Researcher: The target is sirohydrochlorin chelatase from Corynebacterium.

Target sequence: MTDAPLILLSHGSRHPEAAGGIAALAEAVSDTLGVLVCDAHLDFSDDTLPAVARRLADEGHEQAVVIALLFSTGYHARHDVPAEITEATSASGLSLVNAGTLGAGADIAELISARFQSERPAAAELVIYPVGSSTATALADYERLRSLVAGLVSARVLVHPATRAPFPLEELELSDAHLIPLFVTEGLLLDKARHHLPPHTTISSPLGTDLAPLIAARYRQAVSP

Starting minibinder: FNNFINIEEYLNLLPEAQDEIKDFARRKGQSVEQTLEDIADWVQRNVGAGMELKDAVEKFLKK

Here is the predicted structure of the unmutated complex.
Amino acid sequence: MTDAPLILLSHGSRHPEAAGGIAALAEAVSDTLGVLVCDAHLDFSDDTLPAVARRLADEGHEQAVVIALLFSTGYHARHDVPAEITEATSASGLSLVNAGTLGAGADIAELISARFQSERPAAAELVIYPVGSSTATALADYERLRSLVAGLVSARVLVHPATRAPFPLEELELSDAHLIPLFVTEGLLLDKARHHLPPHTTISSPLGTDLAPLIAARYRQAVSP
Amino acid sequence: FNNFINIEEYLNLLPEAQDEIKDFARRKGQSVEQTLEDIADWVQRNVGAGMELKDAVEKFLKK
């Protein structure tokens, strides 16, 4: 059989650069894997998972792999992604293999660490800057990620979610910090962070297409017996 | 940007939301406390992505 398409399922966003960022990542993963890669969105777009799955089924595909572009196990990962997969299977008849999320494990920690060491190796603090979640499972994921990154760099490692109260970011007591966004694309929360950075603080770009090798590896594992 | 704090204030200003929260909890077989945590998590993420707070709350409660 031909290789199953990969669907990258993002949250979606009204930020004008978000859709273009997801498309660029899909292209980079497609170039790495040599398979069809499509993007779908949980919200903010008519390209929902059921719509994309129906299109792939209409094109003659029988199966596709889904990777959700989420870093935490909050409500979206636990409830919306499974529900969307069920709806898409029902609407299309396409067999969807759930290959999980990006997560917050060792491969993400290595990416964060490498980016920090490339951009600001001498900074006193590395701040992991995720969108955020208040759930116990997500908080545990963030602490696990913090601990993994702390084992890879000499800087003090912190996590500060973009949606955490109190905001704004400038109230943190940082001495020489570099923020690494745990974001796939540009977003409204990153725009806000850039406008409110504390003194002696820099912020990296979204992880973007640097995620392509990790996603390619996840796809290969999902299709391997 | 104040979406997390404003979610509790928004819910306190909408008395009918309390009934909807109880109905959601009953349908899902979970506590009201868990439902409030789920609302805060989901709504905060969607507002951060550009959805209006009222729309996000309404969309969640219809799940």
């Amino acid at each position: 059989m031909t290789d199953a398409p990969l669907i990258l399922l993002s949250h979606g966003s009204r930020h004008p650069e978000a859709a273009g960022g997801i498309a660029a990542l899909a292209e980079a993963v497609s170039d790495t894997l040599g398979v069809l890669v499509c993007d779908a969105h949980l919200d903010f777009s008519d390209d929902t998972l059921p719509a994309v799955a129906r299109r792939l089924a209409d094109e003659g595909h029988e199966q596709a792999v889904v990777i959700a572009l989420l870093f935490s196990t909050g409500y979206h990962a636990r409830h919306d992604v499974p529900a969307e997969i069920t709806e898409a299977t029902s609407a299309s008849g396409l067999s969807l293999v759930n290959a999980g999320t990006l997560g917050a494990g060792a491969d993400i920690a290595e990416l964060i660490s490498a980016r920090f060491q490339s951009e600001r190796p001498a900074a006193a603090e590395l701040v992991i800057y995720p969108v955020g979640s208040s759930t116990a499972t997500a908080l545990a994921d963030y602490e696990r990620l913090r601990s993994l990154v702390a084992g890879l760099v000499s800087a003090r490692v912190l996590v500060h979610p973009a949606t955490r109260a109190p905001f704004p970011l400038e109230e943190l007591e940082l001495s020489d910090a570099h923020l690494i966004p745990l974001f796939v694309t540009e977003g409204l929360l990153l725009d806000k962070a850039r406008h409110h950075l504390p003194p002696h603080t820099t912020i990296s770009s979204p992880l973007g297409t640097d995620l392509a090798p990790l996603i390619a590896a996840r796809y290969r594992q999902a299709v391997s017996p | 940007f104040n979406n997390f704090i404003n979610i509790e204030e928004y819910l306190n200003l909408l008395p009918e939301a309390q009934d909807e929260i109880k109905d959601f909890a009953r349908r899902k077989g979970q506590s009201v406390e868990q439902t409030l945590e789920d609302i805060a998590d989901w709504v905060q993420r969607n507002v951060g992505a550009g959805m209006e707070l009222k729309d996000a709350v309404e969309k969640f409660l219809k799940k």

Modeller: All structures and binding outcomes here are computed predictions, not measurements.

Researcher: Does mutating the binder with p.Gly50Ser, p.Met51Phe and p.Phe60Tyr compromise binding?

Modeller: Yes, predicted binding falls sharply. Originally, the binder's Gly50 backbone hydrogen-bonds to target Arg14, while Met51 and Phe60 rest against target Phe44 and Tyr75, respectively. The mutant cannot be placed reliably, so its contacts offer no explanation. The starting design remains the incumbent.

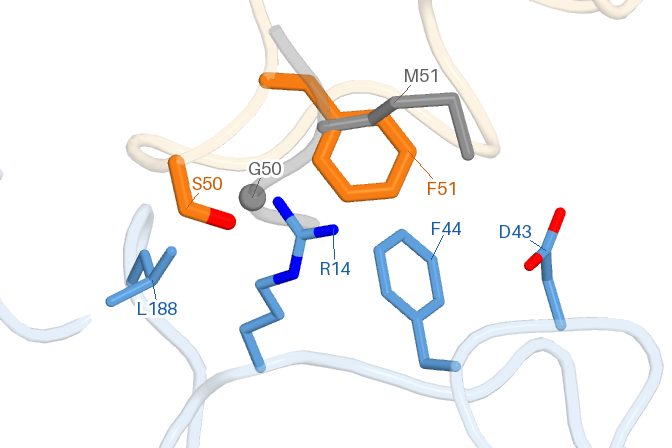
p.Gly50Ser and p.Met51Phe overlaid on the earlier pose, with old side chains gray, new ones orange, and target Arg14, Asp43, Phe44 and Leu188 blue. In every panel, a dashed line is a polar contact in that particular model; the text counts only contacts that most of the models share.

Researcher: Weaker or stronger: the binder with p.Ala40Ile and p.Ala49Ser?

Modeller: Much weaker, as modelled, with no dependable pose. In the incumbent's second helix, Ala40 only grazes target Ser134, whereas Ala49 nestles against target Ser13 and Phe44 and bonds backbone to backbone with Arg14. A hydroxyl might fit poorly there, but neither mutation is isolated.

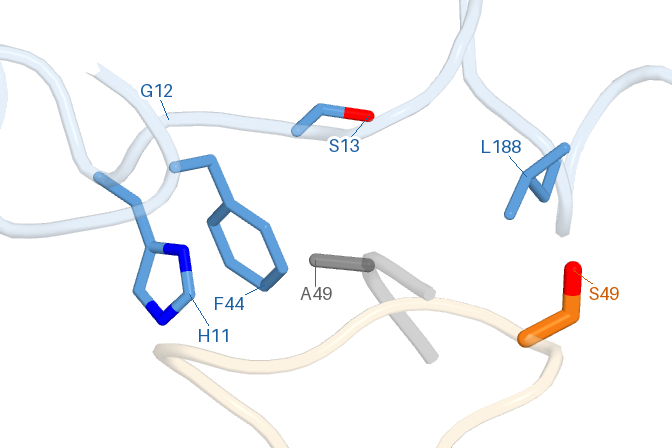
p.Ala49Ser overlaid on the earlier pose, beside target Ser13 and Phe44.

Researcher: For p.Asp41Leu, p.Asn46Leu and p.Gly50Asn, which way does binding change?

Modeller: Steeply downward in the prediction, leaving the pose uncertain. Binder Asp41 normally hydrogen-bonds to target Ser133 and the Tyr75 backbone, and binder Asn46 to target His11 and His76. Leucine side chains cannot make those bonds, which may contribute.

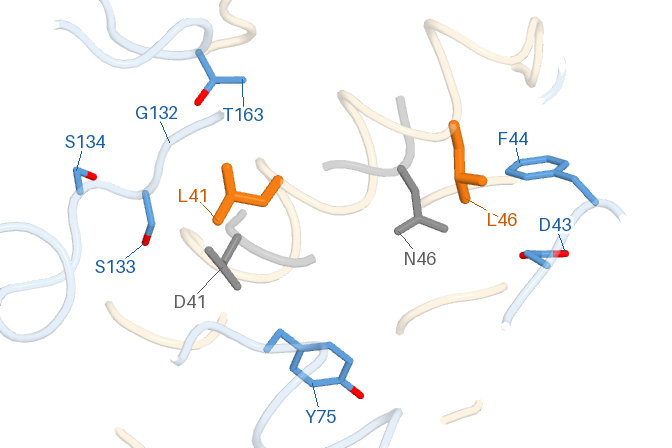
p.Asp41Leu and p.Asn46Leu with target Asp43, Phe44, Tyr75 and Ser133.

Researcher: Would p.Phe1Met, p.Ile5Phe and p.Ala49Ser strengthen the grip?

Modeller: No, the predicted grip is far weaker, without a trustworthy pose. In the incumbent's opening loop, Phe1 touches target Leu189 and Lys192, and Ile5 touches target Ala165. Serine recurring at binder position 49 is suspicious, though inconclusive.

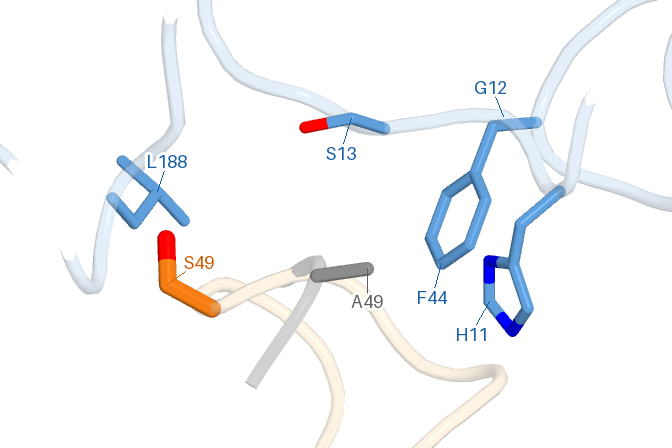
p.Ala49Ser superimposed on the earlier pose, near target Gly12, Ser13 and Phe44.

Researcher: With p.Asn3Phe and p.Arg45Met, does it bind more tightly or more loosely?

Modeller: Far more tightly, by prediction, and this becomes the incumbent. Binder Asn3 has no lasting contact, but Phe3 leans against target Lys192. In the second helix, Met45 keeps arginine's packing against target His11 and His76, though not Val131. Added nonpolar contact could help, as could removing a charge from a packed site.

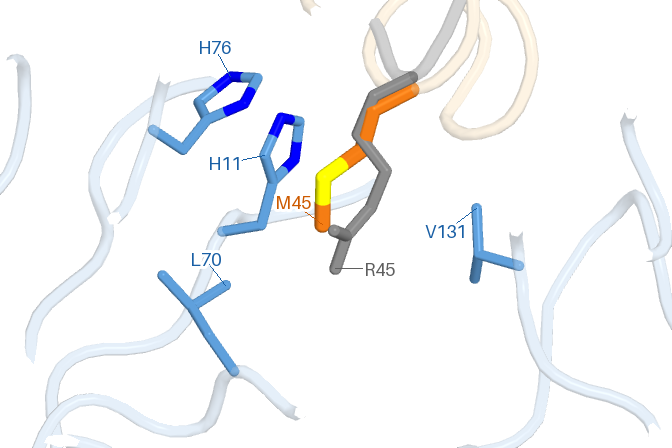
p.Arg45Met among target His11, Leu70, His76 and Val131.

Researcher: In which direction do p.Phe3Asn and p.Asn46Asp push binding?

Modeller: Downward, as computed. Reverting binder position 3 gives up the packing against target Lys192. Binder Asp46 still hydrogen-bonds to target His11 and His76, but brings a negative charge near target Asp43. Lost packing and repulsion are both plausible causes.

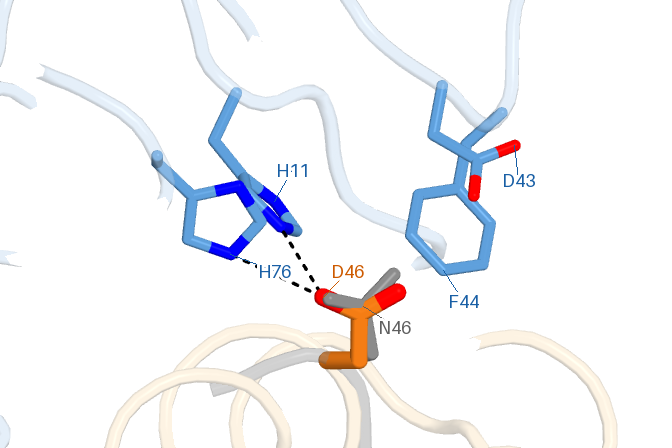
p.Asn46Asp with target His11, Asp43, Phe44 and His76.

Researcher: Do p.Lys59Arg and p.Lys63Leu compromise binding relative to the incumbent?

Modeller: Yes, severely, in the prediction. In the binder's third helix, Arg59 preserves the salt bridge to target Asp43. At its terminus, Leu63 loses lysine's salt bridge to target Asp80 and its packing against Tyr75, making that mutation the likelier cause.

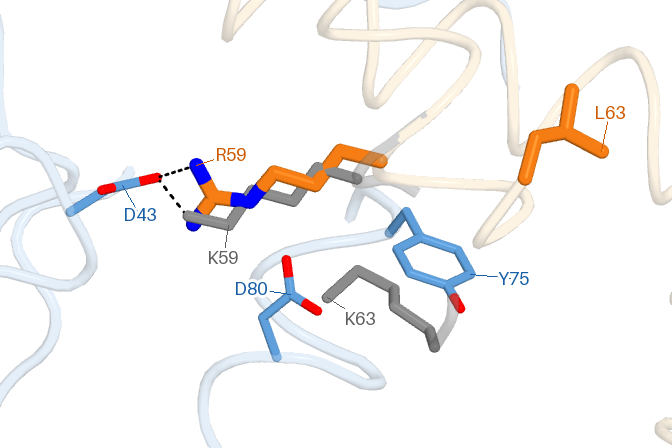
p.Lys59Arg and p.Lys63Leu beside target Asp43, Tyr75 and Asp80.

Researcher: Weaker or stronger with p.Asp38Val and p.Asn46Ile?

Modeller: Predicted to be much weaker. Binder Val38 still touches target Tyr75 but lacks aspartate's salt bridge to Arg78. Binder Ile46 trades the histidine hydrogen bonds for packing against target His11, Asp43 and Phe44, and binder Asp41 loses its bond to target Tyr75. Nonpolar contact seems a poor substitute for these polar pairings.

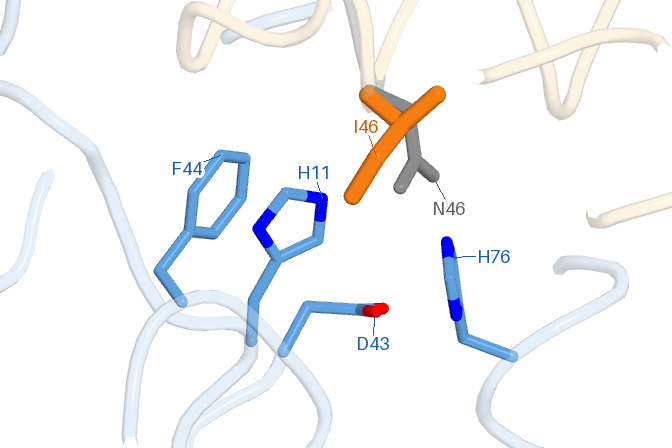
p.Asn46Ile among target His11, Asp43, Phe44 and His76.

Researcher: For p.Asn2Asp, p.Trp42Tyr and p.Lys63Leu, which way does binding move?

Modeller: Far downward, as modelled. Binder Tyr42 still lies against target Tyr75 and His76, but tryptophan's hydrogen bonds to His76 and Asp80 disappear, as do binder Asn46's histidine bonds. Leu63 forfeits the bridge to target Asp80, while Asp2 merely brushes target Lys192. The polar contacts may depend on one another.

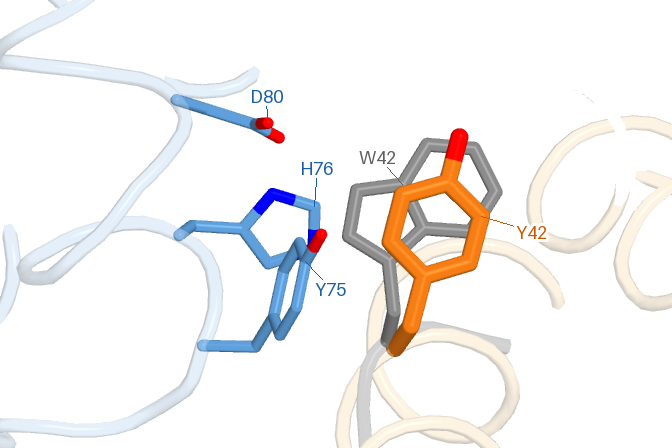
p.Trp42Tyr beside target Tyr75, His76 and Asp80.

Researcher: Would p.Asn46His and p.Lys59Trp strengthen the grip?

Modeller: No, the computed grip weakens greatly. Binder His46 hydrogen-bonds to target His11 and Asp43, but only packs against His76. Binder Trp59 touches target Asp43 without lysine's salt bridge. These larger rings apparently cannot make up for the pairings they displace.

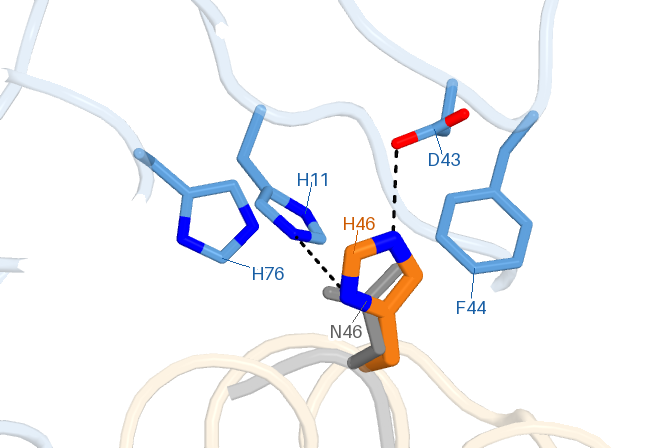
p.Asn46His with target His11, Asp43, Phe44 and His76.

Researcher: Is binding tighter or looser with p.Glu37Asp, p.Asp41Glu and p.Ala49Lys?

Modeller: Much looser, by prediction, and no reliable pose emerges. The incumbent's Glu37 and Asp41 both touch target Thr135; their replacements keep the charge but alter the reach. Lysine may also overcrowd alanine's place beside target Ser13 and Phe44.

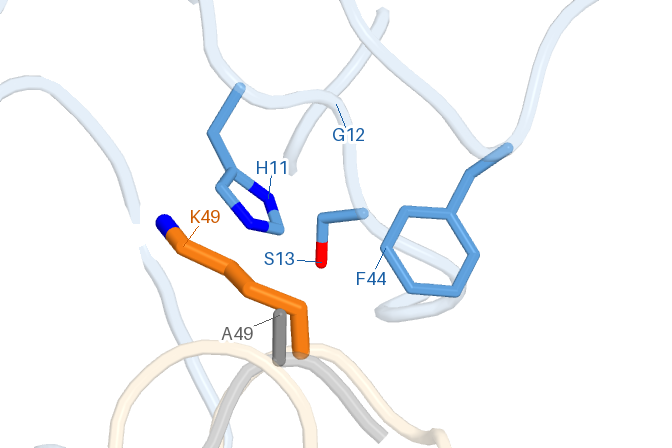
p.Ala49Lys near target His11, Gly12, Ser13 and Phe44.

Researcher: Where do p.Asn2Glu, p.Ala49Gly and p.Lys59Arg push binding?

Modeller: Downward in the prediction. Binder Gly49 keeps the backbone bond to target Arg14 but loses the packing against Ser13 and Phe44. Binder position 2 stays unengaged and Arg59 retains the salt bridge. Despite added contacts from binder Asp41 and Asn46, alanine's methyl group seems to be missed.

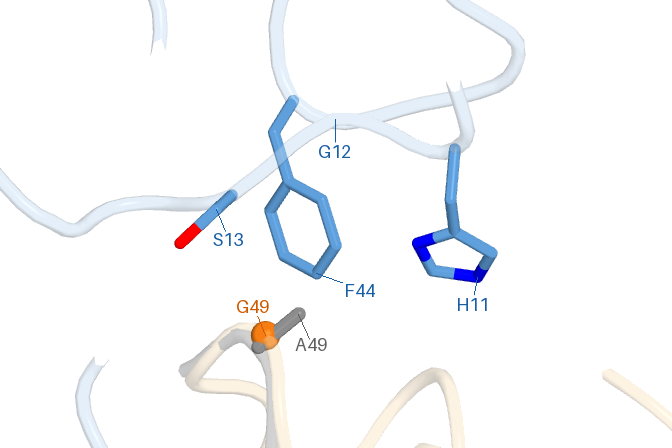
p.Ala49Gly beside target Ser13 and Phe44.

Researcher: Do p.Phe1Met, p.Pro15Lys and p.Gln44Met compromise binding?

Modeller: No, predicted binding improves, making this the incumbent. Binder Phe1 has no stable contact in the previous incumbent, whereas Met1 rests on target Ala165. Nearby, binder Asn2 gains a backbone bond to target Phe167, and binder Phe3 and Phe4 settle against target Ala165 and Phe167, respectively. Met44 touches target Thr163 as glutamine does, and position 15, in the binder's first helix, stays unengaged. A better-seated opening loop may explain the gain, though no single mutation can be credited.

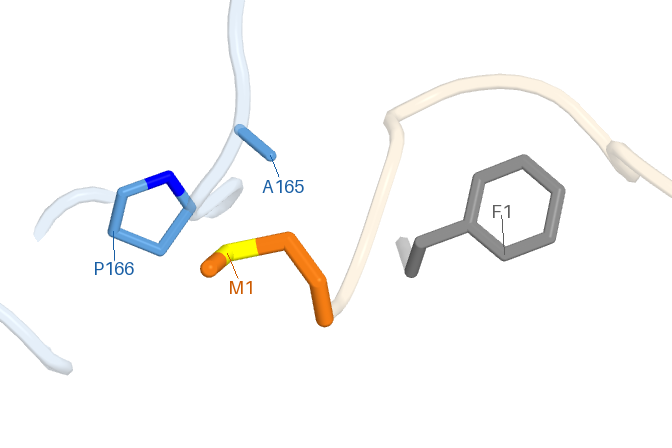
p.Phe1Met near target Ala165 and Pro166, with the old binder overlaid on the new pose.

Researcher: Weaker or stronger with p.Asp41Gly, p.Ala49Val and p.Glu52Gln?

Modeller: Far weaker, as computed, with no credible pose. Glycine removes the hydrogen-bonding side chain at binder position 41 and may loosen the helix, while valine could crowd position 49. Binder Glu52 only skims target Arg14, so it seems less important.

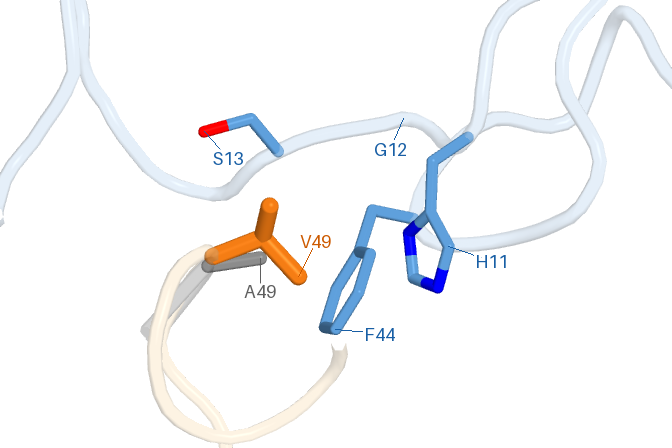
p.Ala49Val with target His11, Gly12, Ser13 and Phe44.

Researcher: For p.Phe3Val and p.Lys59Asp, what is the direction of any change?

Modeller: Downward: predicted binding deteriorates. The smaller binder Val3 hardly reaches target Ala165, which binder Met1 also stops packing against. Asp59 reverses the charge and loses the bridge to target Asp43. Either mutation could be responsible.

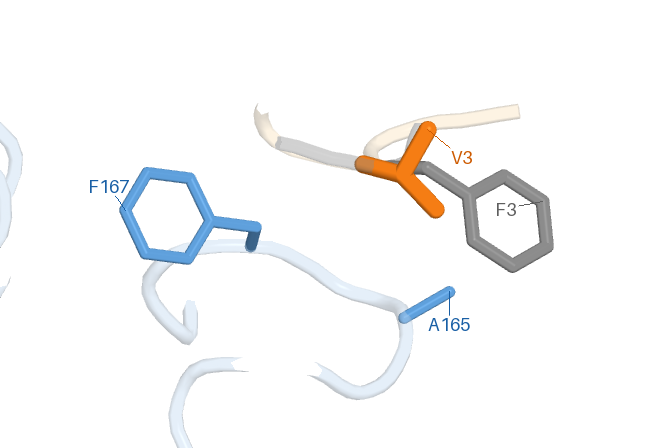
p.Phe3Val beside target Ala165 and Phe167.

Researcher: Would p.Asn2Leu, p.Glu37Asp and p.Lys63Gln strengthen the grip?

Modeller: No, it is expected to weaken greatly. Binder Leu2 loses the backbone bond to target Phe167, and Phe4 lets go of that residue as the loop forms other contacts with target Ala165 and Pro166. Neutral Gln63 cannot form a salt bridge with target Asp80, and binder Trp42 loses its bond to target His76. Binder position 37 grazes target Ser134 either way, so the terminal changes look more consequential.

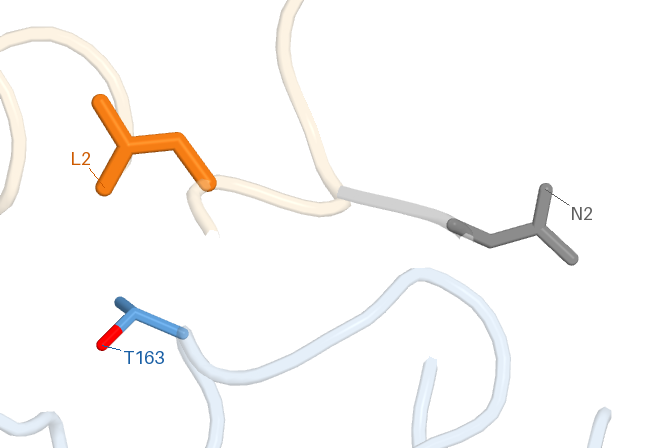
p.Asn2Leu near target Thr163, with the old binder overlaid on the new pose.

Researcher: In which direction do p.Asp41Thr and p.Phe60Gly push binding?

Modeller: Sharply downward, as modelled. Binder Thr41 bonds to the target's Ser134 backbone, replacing aspartate's bonds to Tyr75 and Ser133. Gly60 has no ring to cover target Tyr75, although binder Phe24 now touches it. The binder's opening loop also sheds contacts with target Ala165 and Phe167, suggesting wider disruption.

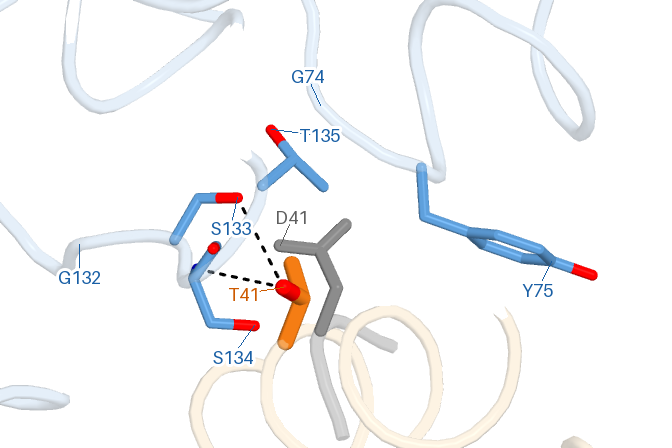
p.Asp41Thr among target Tyr75, Ser133, Ser134 and Thr135.

Researcher: Which design comes out best overall?

Modeller: The one carrying p.Asn3Phe and p.Arg45Met, followed by p.Phe1Met, p.Pro15Lys and p.Gln44Met. It is predicted to bind far better than the start, with a confidently modelled interface.

Final sequence: MNFFINIEEYLNLLKEAQDEIKDFARRKGQSVEQTLEDIADWVMMNVGAGMELKDAVEKFLKK

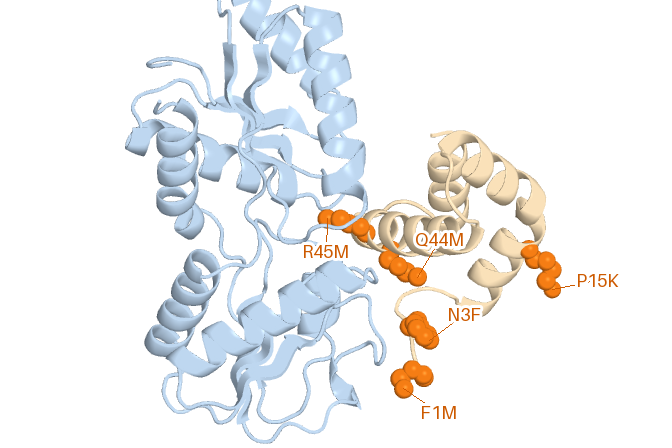
The final complex, with the target pale blue, the binder pale orange and side chains differing from the start as orange spheres.

Researcher: What does this target want from a binder?

Modeller: The predictions favor a second helix with well-matched polar groups: Asp38 pairing with target Arg78, Asp41 bonding to target Tyr75 and Ser133, Trp42 to target His76 and Asp80, and Asn46 to target His11 and His76. Small Ala49 fits against target Ser13 and Phe44, and the binder's backbone at positions 49 and 50 holds target Arg14.

They also favor positive charges at binder positions 59 and 63, facing target Asp43 and Asp80, and Phe60 against target Tyr75. The predicted gains come with methionines at binder positions 44 and 45 and a largely nonpolar opening loop along target Ala165 and Phe167.

They disfavor resizing binder Ala49, replacing Asp41 or Asn46, and removing those salt bridges. Every mutant combines mutations, so each single-position preference remains an inference.